# A nanobody against a firefly lipocalin-family protein, mutation by mutation

The target is a lipocalin/cytosolic fatty-acid binding domain-containing protein from Photinus pyralis, possibly just one domain of it.

Target sequence: MVQITGKYKLQKCENASEFTNAIGVPAHADKLSDPGLEVNVTLDGKVYTFDYGFTRFRVMLDQEWIEPLIACPVKLKNTAKLDGNTLTVSTTADDGRYGTRVYDFTQKGFVQTLTVMNVTAKRHFARVN

Starting nanobody (VHH) sequence: QVQLQESGGGLVQAGGSLRLSCAASGYTSSIESRGWYRQAPGKEREFVAAISRDGSTEYADSVKGRFTISRDNAKNTVYLQMNSLKPEDTAVYYCAAGVFRALGIGYWGQGTQVTVSS

In silico complex, binder last:
Amino acid sequence: MVQITGKYKLQKCENASEFTNAIGVPAHADKLSDPGLEVNVTLDGKVYTFDYGFTRFRVMLDQEWIEPLIACPVKLKNTAKLDGNTLTVSTTADDGRYGTRVYDFTQKGFVQTLTVMNVTAKRHFARVN
Amino acid sequence: QVQLQESGGGLVQAGGSLRLSCAASGYTSSIESRGWYRQAPGKEREFVAAISRDGSTEYADSVKGRFTISRDNAKNTVYLQMNSLKPEDTAVYYCAAGVFRALGIGYWGQGTQVTVSS
Repeated sequence: MVQITGKYKLQKCENASEFTNAIGVPAHADKLSDPGLEVNVTLDGKVYTFDYGFTRFRVMLDQEWIEPLIACPVKLKNTAKLDGNTLTVSTTADDGRYGTRVYDFTQKGFVQTLTVMNVTAKRHFARVN
Repeated sequence: QVQLQESGGGLVQAGGSLRLSCAASGYTSSIESRGWYRQAPGKEREFVAAISRDGSTEYADSVKGRFTISRDNAKNTVYLQMNSLKPEDTAVYYCAAGVFRALGIGYWGQGTQVTVSS
């Protein structure tokens, strides 16, 4: 099992413009792909915290949780599982949309595959420490 | 793009009050949450207060009952009313705007210094 916790820095992003358009924030594509983005991942029990500094996002294994969307009143219903070194967050929105956030961890970093309906982006993060 | 500009910092005696302002400009229609963070010398940046699009608020335990976050949507501005200030509140205060929390999409202001003397 690769150590998932630690600090990571964004190296590149694929399909940022199409993905940010699909999730309703097209003006912010440059932030999705910002190579200065860092995240610190910690674990407490079955809860992974992705800490970006200005905000935090928690992923709760083995339970369902609600994530409010920042850009609209739609709420997301999430579940998560960890299978080997792959963390998968599966999402259904109360407006009928669905998607996944898949994190494939290695010793050198992770690749995040973001999917909403039929639109996919990838973010490549390198481990800092 | 979103630009955030803080104002209202300064020097104040312990027990005093300050009101910080954060004006947002640019593509602000997608901002879901606004918040305040602070960073004291030699310490990591820490959360202070946030206000969500629906008006709900959240505060760090260290400031509950003393600080109040509020907003004026017509001016695209959020405020932090800081009462009963303590020397431990000395820090650079940063405004933040969250666009998509799960993906780390958001913006920081440049910061405003608050200094509380004993």

On the target, the site spans helical residues such as Ile23, Lys31 and Leu32, loop residues including His28, Phe54 and Ile70, and strand residues such as Phe57 and Leu114. The starting binder meets it mostly through CDR3, with help from CDR1 and the framework. Numbering is sequential along each chain and follows no antibody scheme.

All structures and binding effects here are computed, with a model scoring each interface, and none is measured. Each round mutates the best binder so far, called the template, and is compared with it.

## Round 1: p.Ser30Phe

The binder's Ser30, in CDR1, hydrogen-bonds to target His28. With phenylalanine there, predicted affinity is essentially unchanged, and the template stays. The ring rests against target Ala71 instead, so a nonpolar contact may roughly repay the lost hydrogen bond.

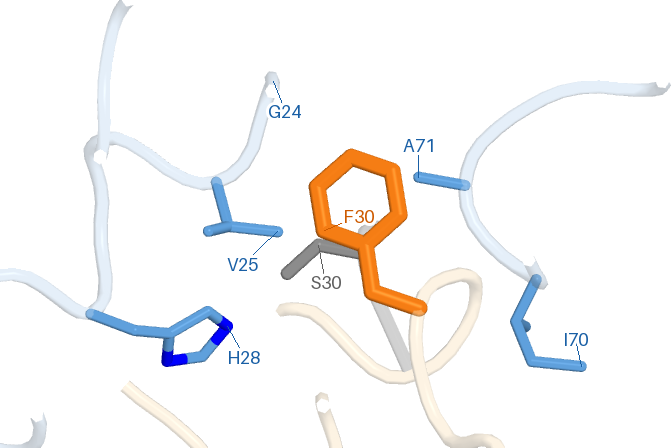
The p.Ser30Phe mutation near target His28, Ile70 and Ala71, with the old side chain gray, the new one orange and target residues blue. Each close-up shows one of several predicted models, with close polar atoms joined by dashes; the text counts only contacts that most of the models share.

## Round 2: p.Gly98Thr

Gly98 in the binder's CDR3 only grazes target Ile70. Predicted affinity rises sharply with threonine, and this variant becomes the template. Thr98 hydrogen-bonds to the backbone of target Phe54 and packs against both that residue and Thr55. With a hydroxyl and a methyl on one short branch, threonine probably fills unused space while suiting both the polar backbone and the nonpolar ring.

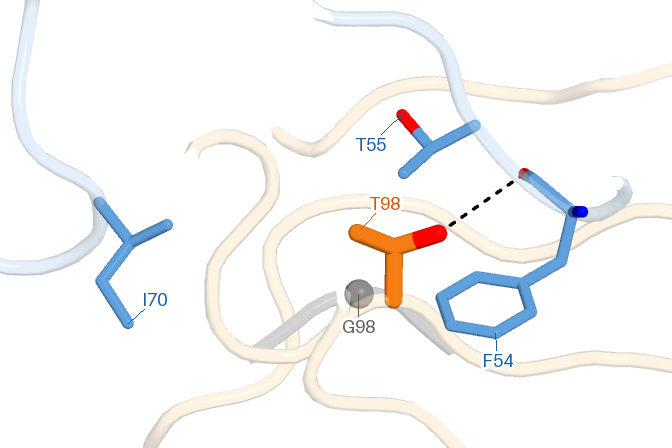
The p.Gly98Thr mutation with target Phe54, Thr55 and Ile70.

## Round 3: p.Tyr107Ser

The binder's Tyr107, in CDR3, hydrogen-bonds to target His28 and lies against both His28 and Lys31. The serine variant is inferior by the score and is set aside. Ser107 merely brushes Lys31. Elsewhere, binder Arg101 gains contact with target Phe57, while binder Thr98 stops packing on target Phe54. Serine keeps a hydroxyl but apparently lacks the reach and surface of the ring.

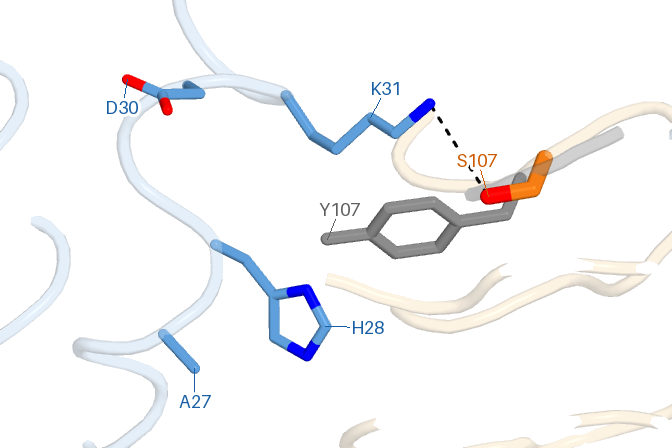
The p.Tyr107Ser mutation with target His28, Asp30 and Lys31.

## Round 4: p.Gly106Leu

Gly106 of the binder's CDR3 makes only faint contact with target Lys31 and Phe54. Leucine makes predicted affinity fall steeply and is not kept. Leu106 packs on Phe54, as does binder Ala96 now, but binder Thr98 loses its hydrogen bond to that residue's backbone. The added bulk may unsettle the loop's fit, despite the new contacts.

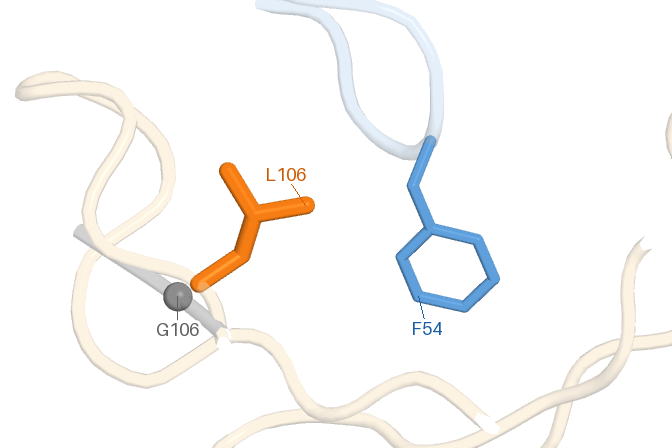
The p.Gly106Leu mutation beside target Phe54.

## Round 5: p.Gly106Thr

The same binder glycine, lightly touching target Lys31 and Phe54, now becomes threonine. By the score, the result is far inferior, so Gly106 remains. The model finds no reliable binding arrangement, leaving no contacts to interpret. Since two quite different side chains fare badly, the position may need glycine's small size or backbone freedom.

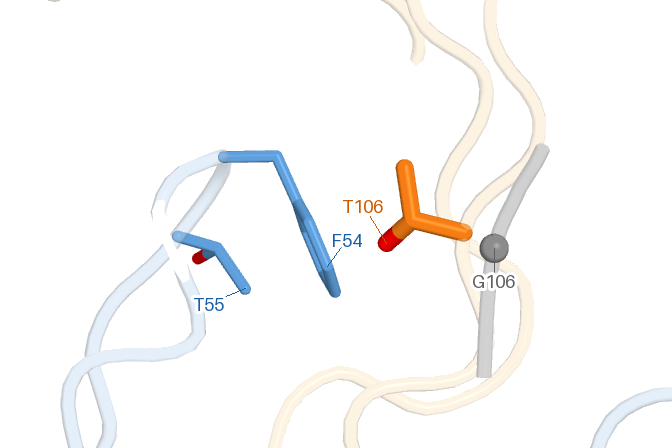
The p.Gly106Thr mutation with target Phe54 and Thr55.

## Round 6: p.Tyr107Lys

Lysine replaces the binder tyrosine that contacts target His28 and Lys31. Predicted affinity falls a long way, and the template is unchanged. Lys107 puts a positive charge close to that of Lys31, and binder Gln1 loses a backbone hydrogen bond to target Ala27. Repulsion probably compounds the loss of the ring's contacts.

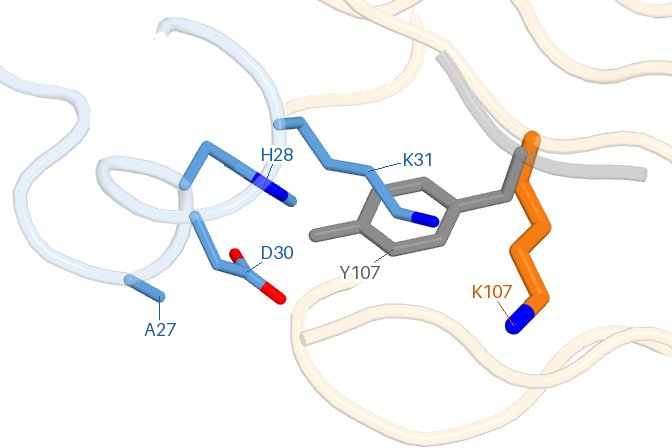
The p.Tyr107Lys mutation with target Ala27, His28 and Lys31.

## Round 7: p.Gly104Tyr

In CDR3, binder Gly104 sits just within reach of target Leu37, Tyr52 and Phe54. The tyrosine variant proves far inferior by the score and is dropped. No dependable pose emerges, so any explanation is tentative: a large ring may not fit among these bulky neighbors, or the loop may need glycine to turn.

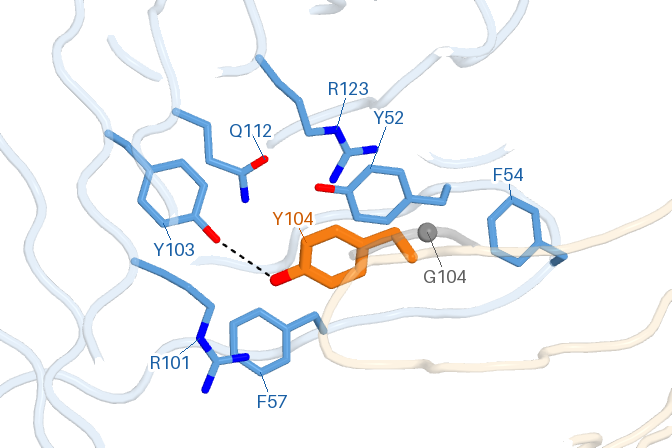
The p.Gly104Tyr mutation among target residues including Tyr52, Phe54 and Phe57.

## Round 8: p.Arg53Trp

The binder's Arg53, in CDR2, leans on target Ile70 and Ala71. With tryptophan, predicted affinity rises, giving a new template that carries Thr98 and Trp53.

Trp53 packs on Ile70. The binder also gains contacts from Ser30 to target Ala71, Glu32 to target Pro68, and Phe100 to target Leu76, although Thr98 loses its hydrogen bond to target Phe54. An uncharged ring plausibly suits this nonpolar stretch better than arginine and lets nearby residues settle closer.

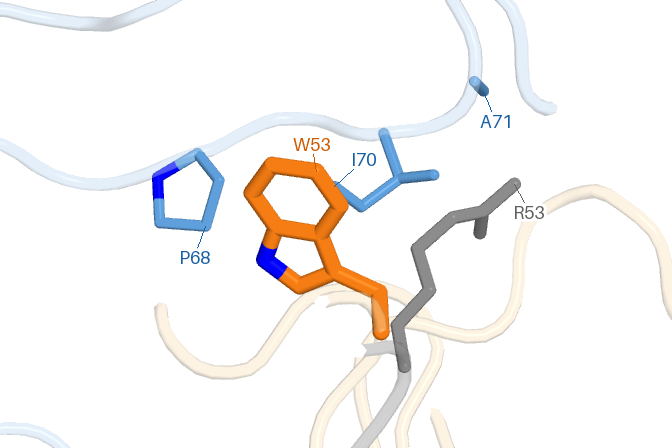
The p.Arg53Trp mutation with target Pro68, Ile70 and Ala71.

## Round 9: p.Tyr107Ala

Binder Tyr107, still packed against target His28 and Lys31, is cut back to alanine. A large fall in predicted affinity follows, and the tyrosine stays. Ala107 makes no consistent contact with the target, and the binder's recently gained contacts with target Pro68 and Leu76 disappear. Binder Thr98 recovers its hydrogen bond, but that seems too little to offset the missing ring.

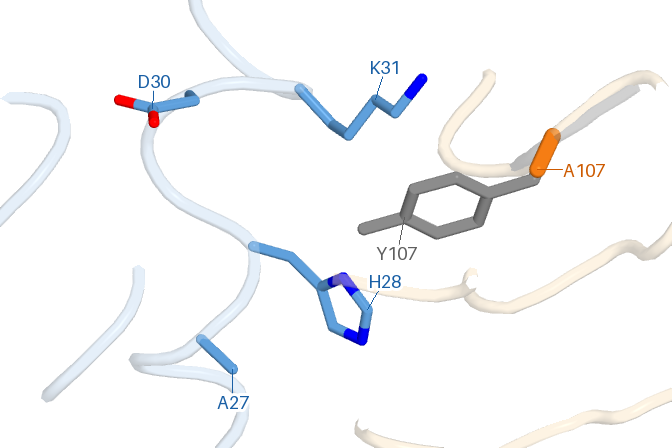
The p.Tyr107Ala mutation with target His28, Asp30 and Lys31.

## Round 10: p.Ala97Pro

Ala97, early in the binder's CDR3, scarcely reaches target Phe54. Proline is far inferior by the score and is discarded. Pro97 has no stable target contact, binder Trp53 shifts from target Ile70 to Ala71 and Cys72, and binder Gln1 loses its bond to target Ala27. Proline restricts the backbone and lacks an amide hydrogen, so it may distort the base of the loop.

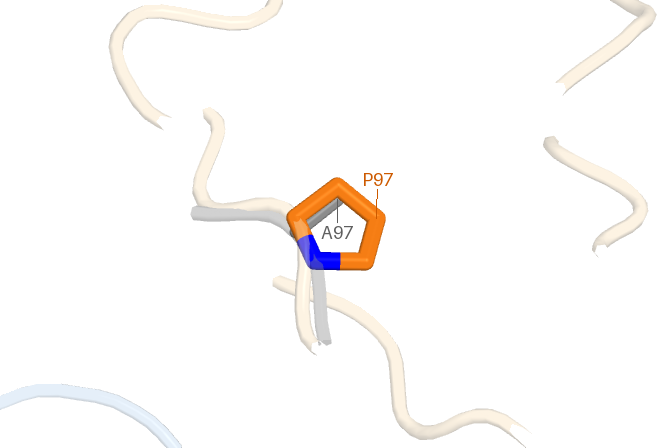
The p.Ala97Pro mutation, with no target residue close enough to be drawn.

## Round 11: p.Tyr27Arg

The binder's Tyr27, in CDR1, rests on target Ala27. Arginine leaves predicted affinity about level, and the template keeps its tyrosine. Arg27 packs on the same alanine, suggesting that a long aliphatic stem can serve here about as well as a ring.

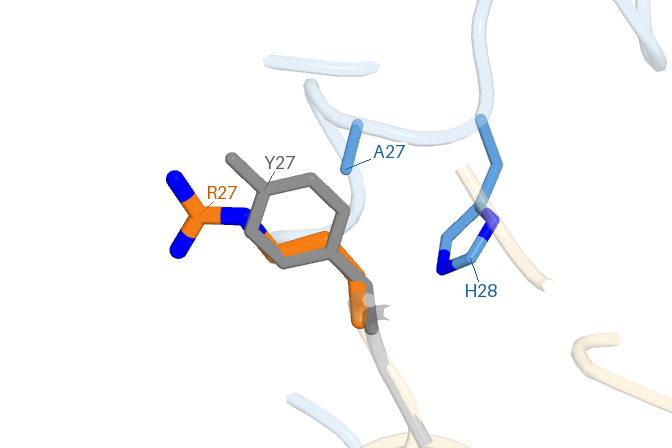
The p.Tyr27Arg mutation with target Ala27 and His28.

## Round 12: p.Gly106Thr

Threonine again replaces binder Gly106, which skims target Lys31 and Phe54, this time with Trp53 present. Predicted affinity falls heavily, and the mutation is rejected. Thr106 hardly contacts Lys31. Binder Phe47 and Ala50 now meet target Phe54, while contacts with target Pro68 and Leu76 are lost. The binder appears to shift, consistent with this position accommodating a side chain poorly.

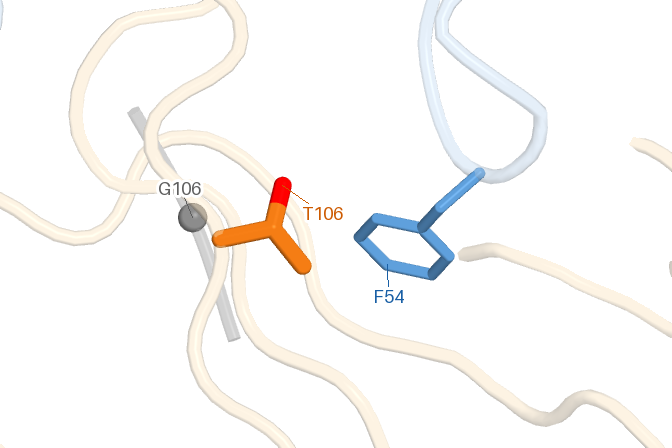
The p.Gly106Thr mutation beside target Phe54.

## Round 13: p.Tyr107Asn

Asparagine takes the place of binder Tyr107, the partner of target His28 and Lys31. The score places this variant far below the template, which stands. Asn107 packs on Lys31 and hydrogen-bonds to it, but no longer engages His28, and the binder's contacts with target Pro68 and Leu76 go too. Every replacement tried here loses His28, which suggests that tyrosine's value lies in spanning both target residues.

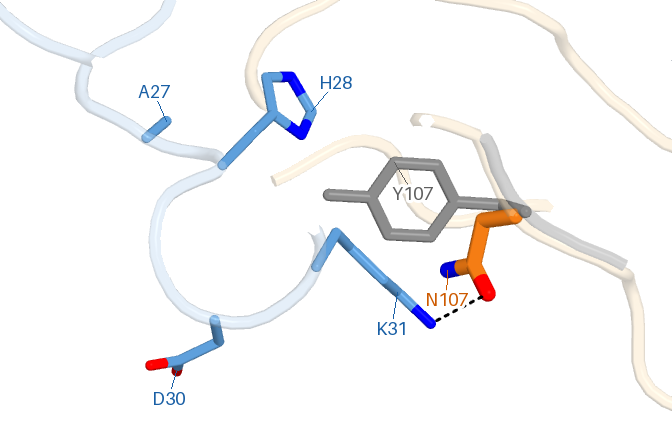
The p.Tyr107Asn mutation with target His28, Asp30 and Lys31.

## Round 14: p.Ile105Phe

Ile105 in the binder's CDR3 nestles against target His28 and Leu32. With phenylalanine, predicted affinity falls, so isoleucine is retained. Phe105 touches target Thr20, Val25, Lys31 and Leu32, and binder Gly106 gains a backbone hydrogen bond to Lys31. However, position 105 leaves His28, and binder Leu103 loses Leu32. The ring may displace better-fitting contacts even as it reaches more residues.

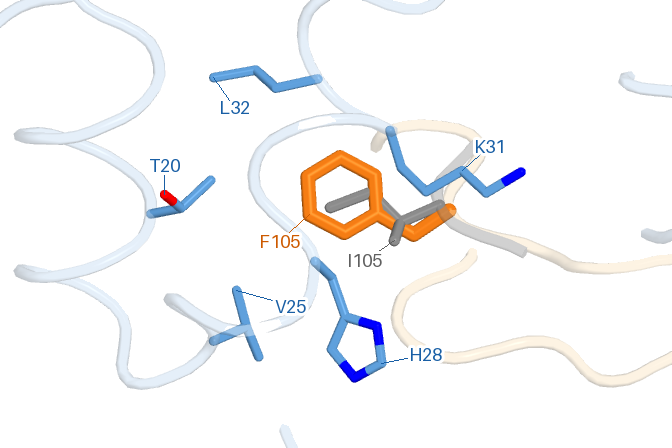
The p.Ile105Phe mutation with target Thr20, Val25, His28, Lys31 and Leu32.

## Round 15: p.Ala96Trp

In this template, binder Ala96 at the base of CDR3 has only slight contact with target Phe54. Tryptophan is markedly inferior by the score and is not carried forward. Trp96 packs on Phe54, but the hydrogen bond from binder Tyr37 moves from that residue's backbone to target Gly53, and contacts with target Pro68 and Leu76 vanish. The large ring probably pushes the partners out of register.

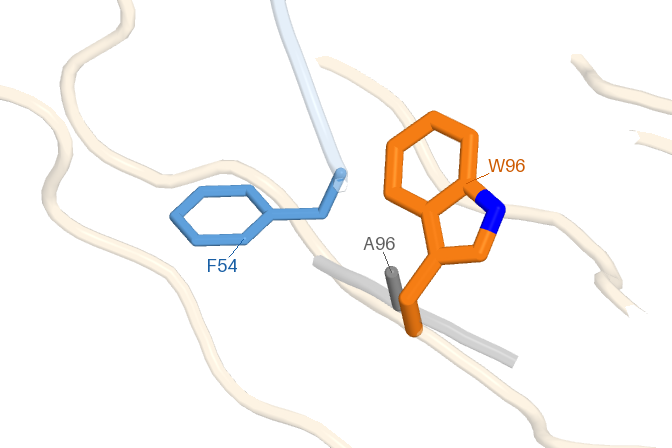
The p.Ala96Trp mutation beside target Phe54.

## Round 16: p.Ala102Gly

The binder's Ala102, in CDR3, packs on target Phe57 and makes a backbone hydrogen bond to target Tyr52. Predicted affinity rises with glycine, and the mutation is kept.

The backbone of Gly102 bonds to target Glu67 instead. Binder Thr98 regains its hydrogen bond to target Phe54, and binder Leu103 now packs on target Arg101, while the binder's own Arg101 leaves target Phe57. Removing the methyl may free the loop to adopt a better-fitting shape.

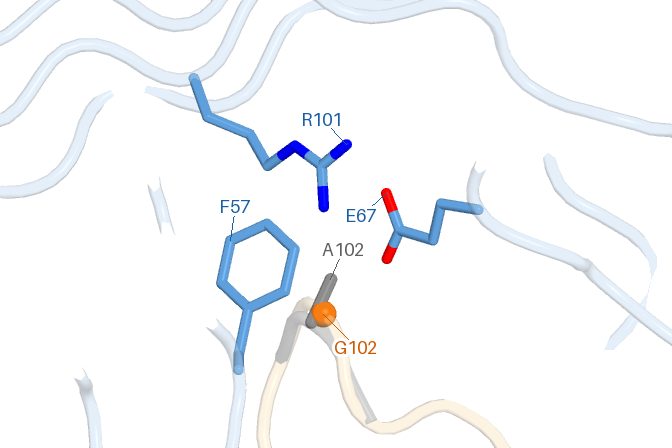
The p.Ala102Gly mutation with target Phe57, Glu67 and Arg101.

## The final design

The best design is p.Arg53Trp + p.Gly98Thr + p.Ala102Gly. It is far superior to the start by the score, and its interface is modelled with confidence.

Final nanobody sequence: QVQLQESGGGLVQAGGSLRLSCAASGYTSSIESRGWYRQAPGKEREFVAAISWDGSTEYADSVKGRFTISRDNAKNTVYLQMNSLKPEDTAVYYCAATVFRGLGIGYWGQGTQVTVSS

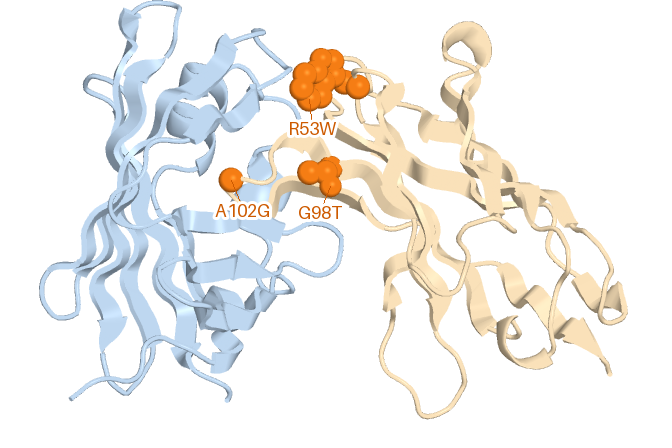
The final complex, with the target pale blue, the binder pale orange and the side chains that differ from the start as orange spheres.

## What the target wants from a binder

The predictions favor a close fit around target Phe54, supplied by the binder's short, hydrogen-bonding Thr98 and by framework Tyr37 and Trp108. At target His28 and Lys31, they favor tyrosine at binder position 107, with isoleucine rather than phenylalanine at 105. Near target Pro68 and Ile70, tryptophan at binder position 53 is preferred to arginine.

Binder Phe100 packs on target Ile23, Leu69 and Leu76, and binder Leu103 on target Leu32 and Leu114, though neither position was varied. Binder positions 27 and 30 each tolerate the one substitution tried.

The predictions also favor glycine at binder positions 102, 104 and 106. They argue against a bulky ring at 96, proline at 97, and a small or positively charged residue at 107. Added contacts seem to help only when the surrounding fit survives.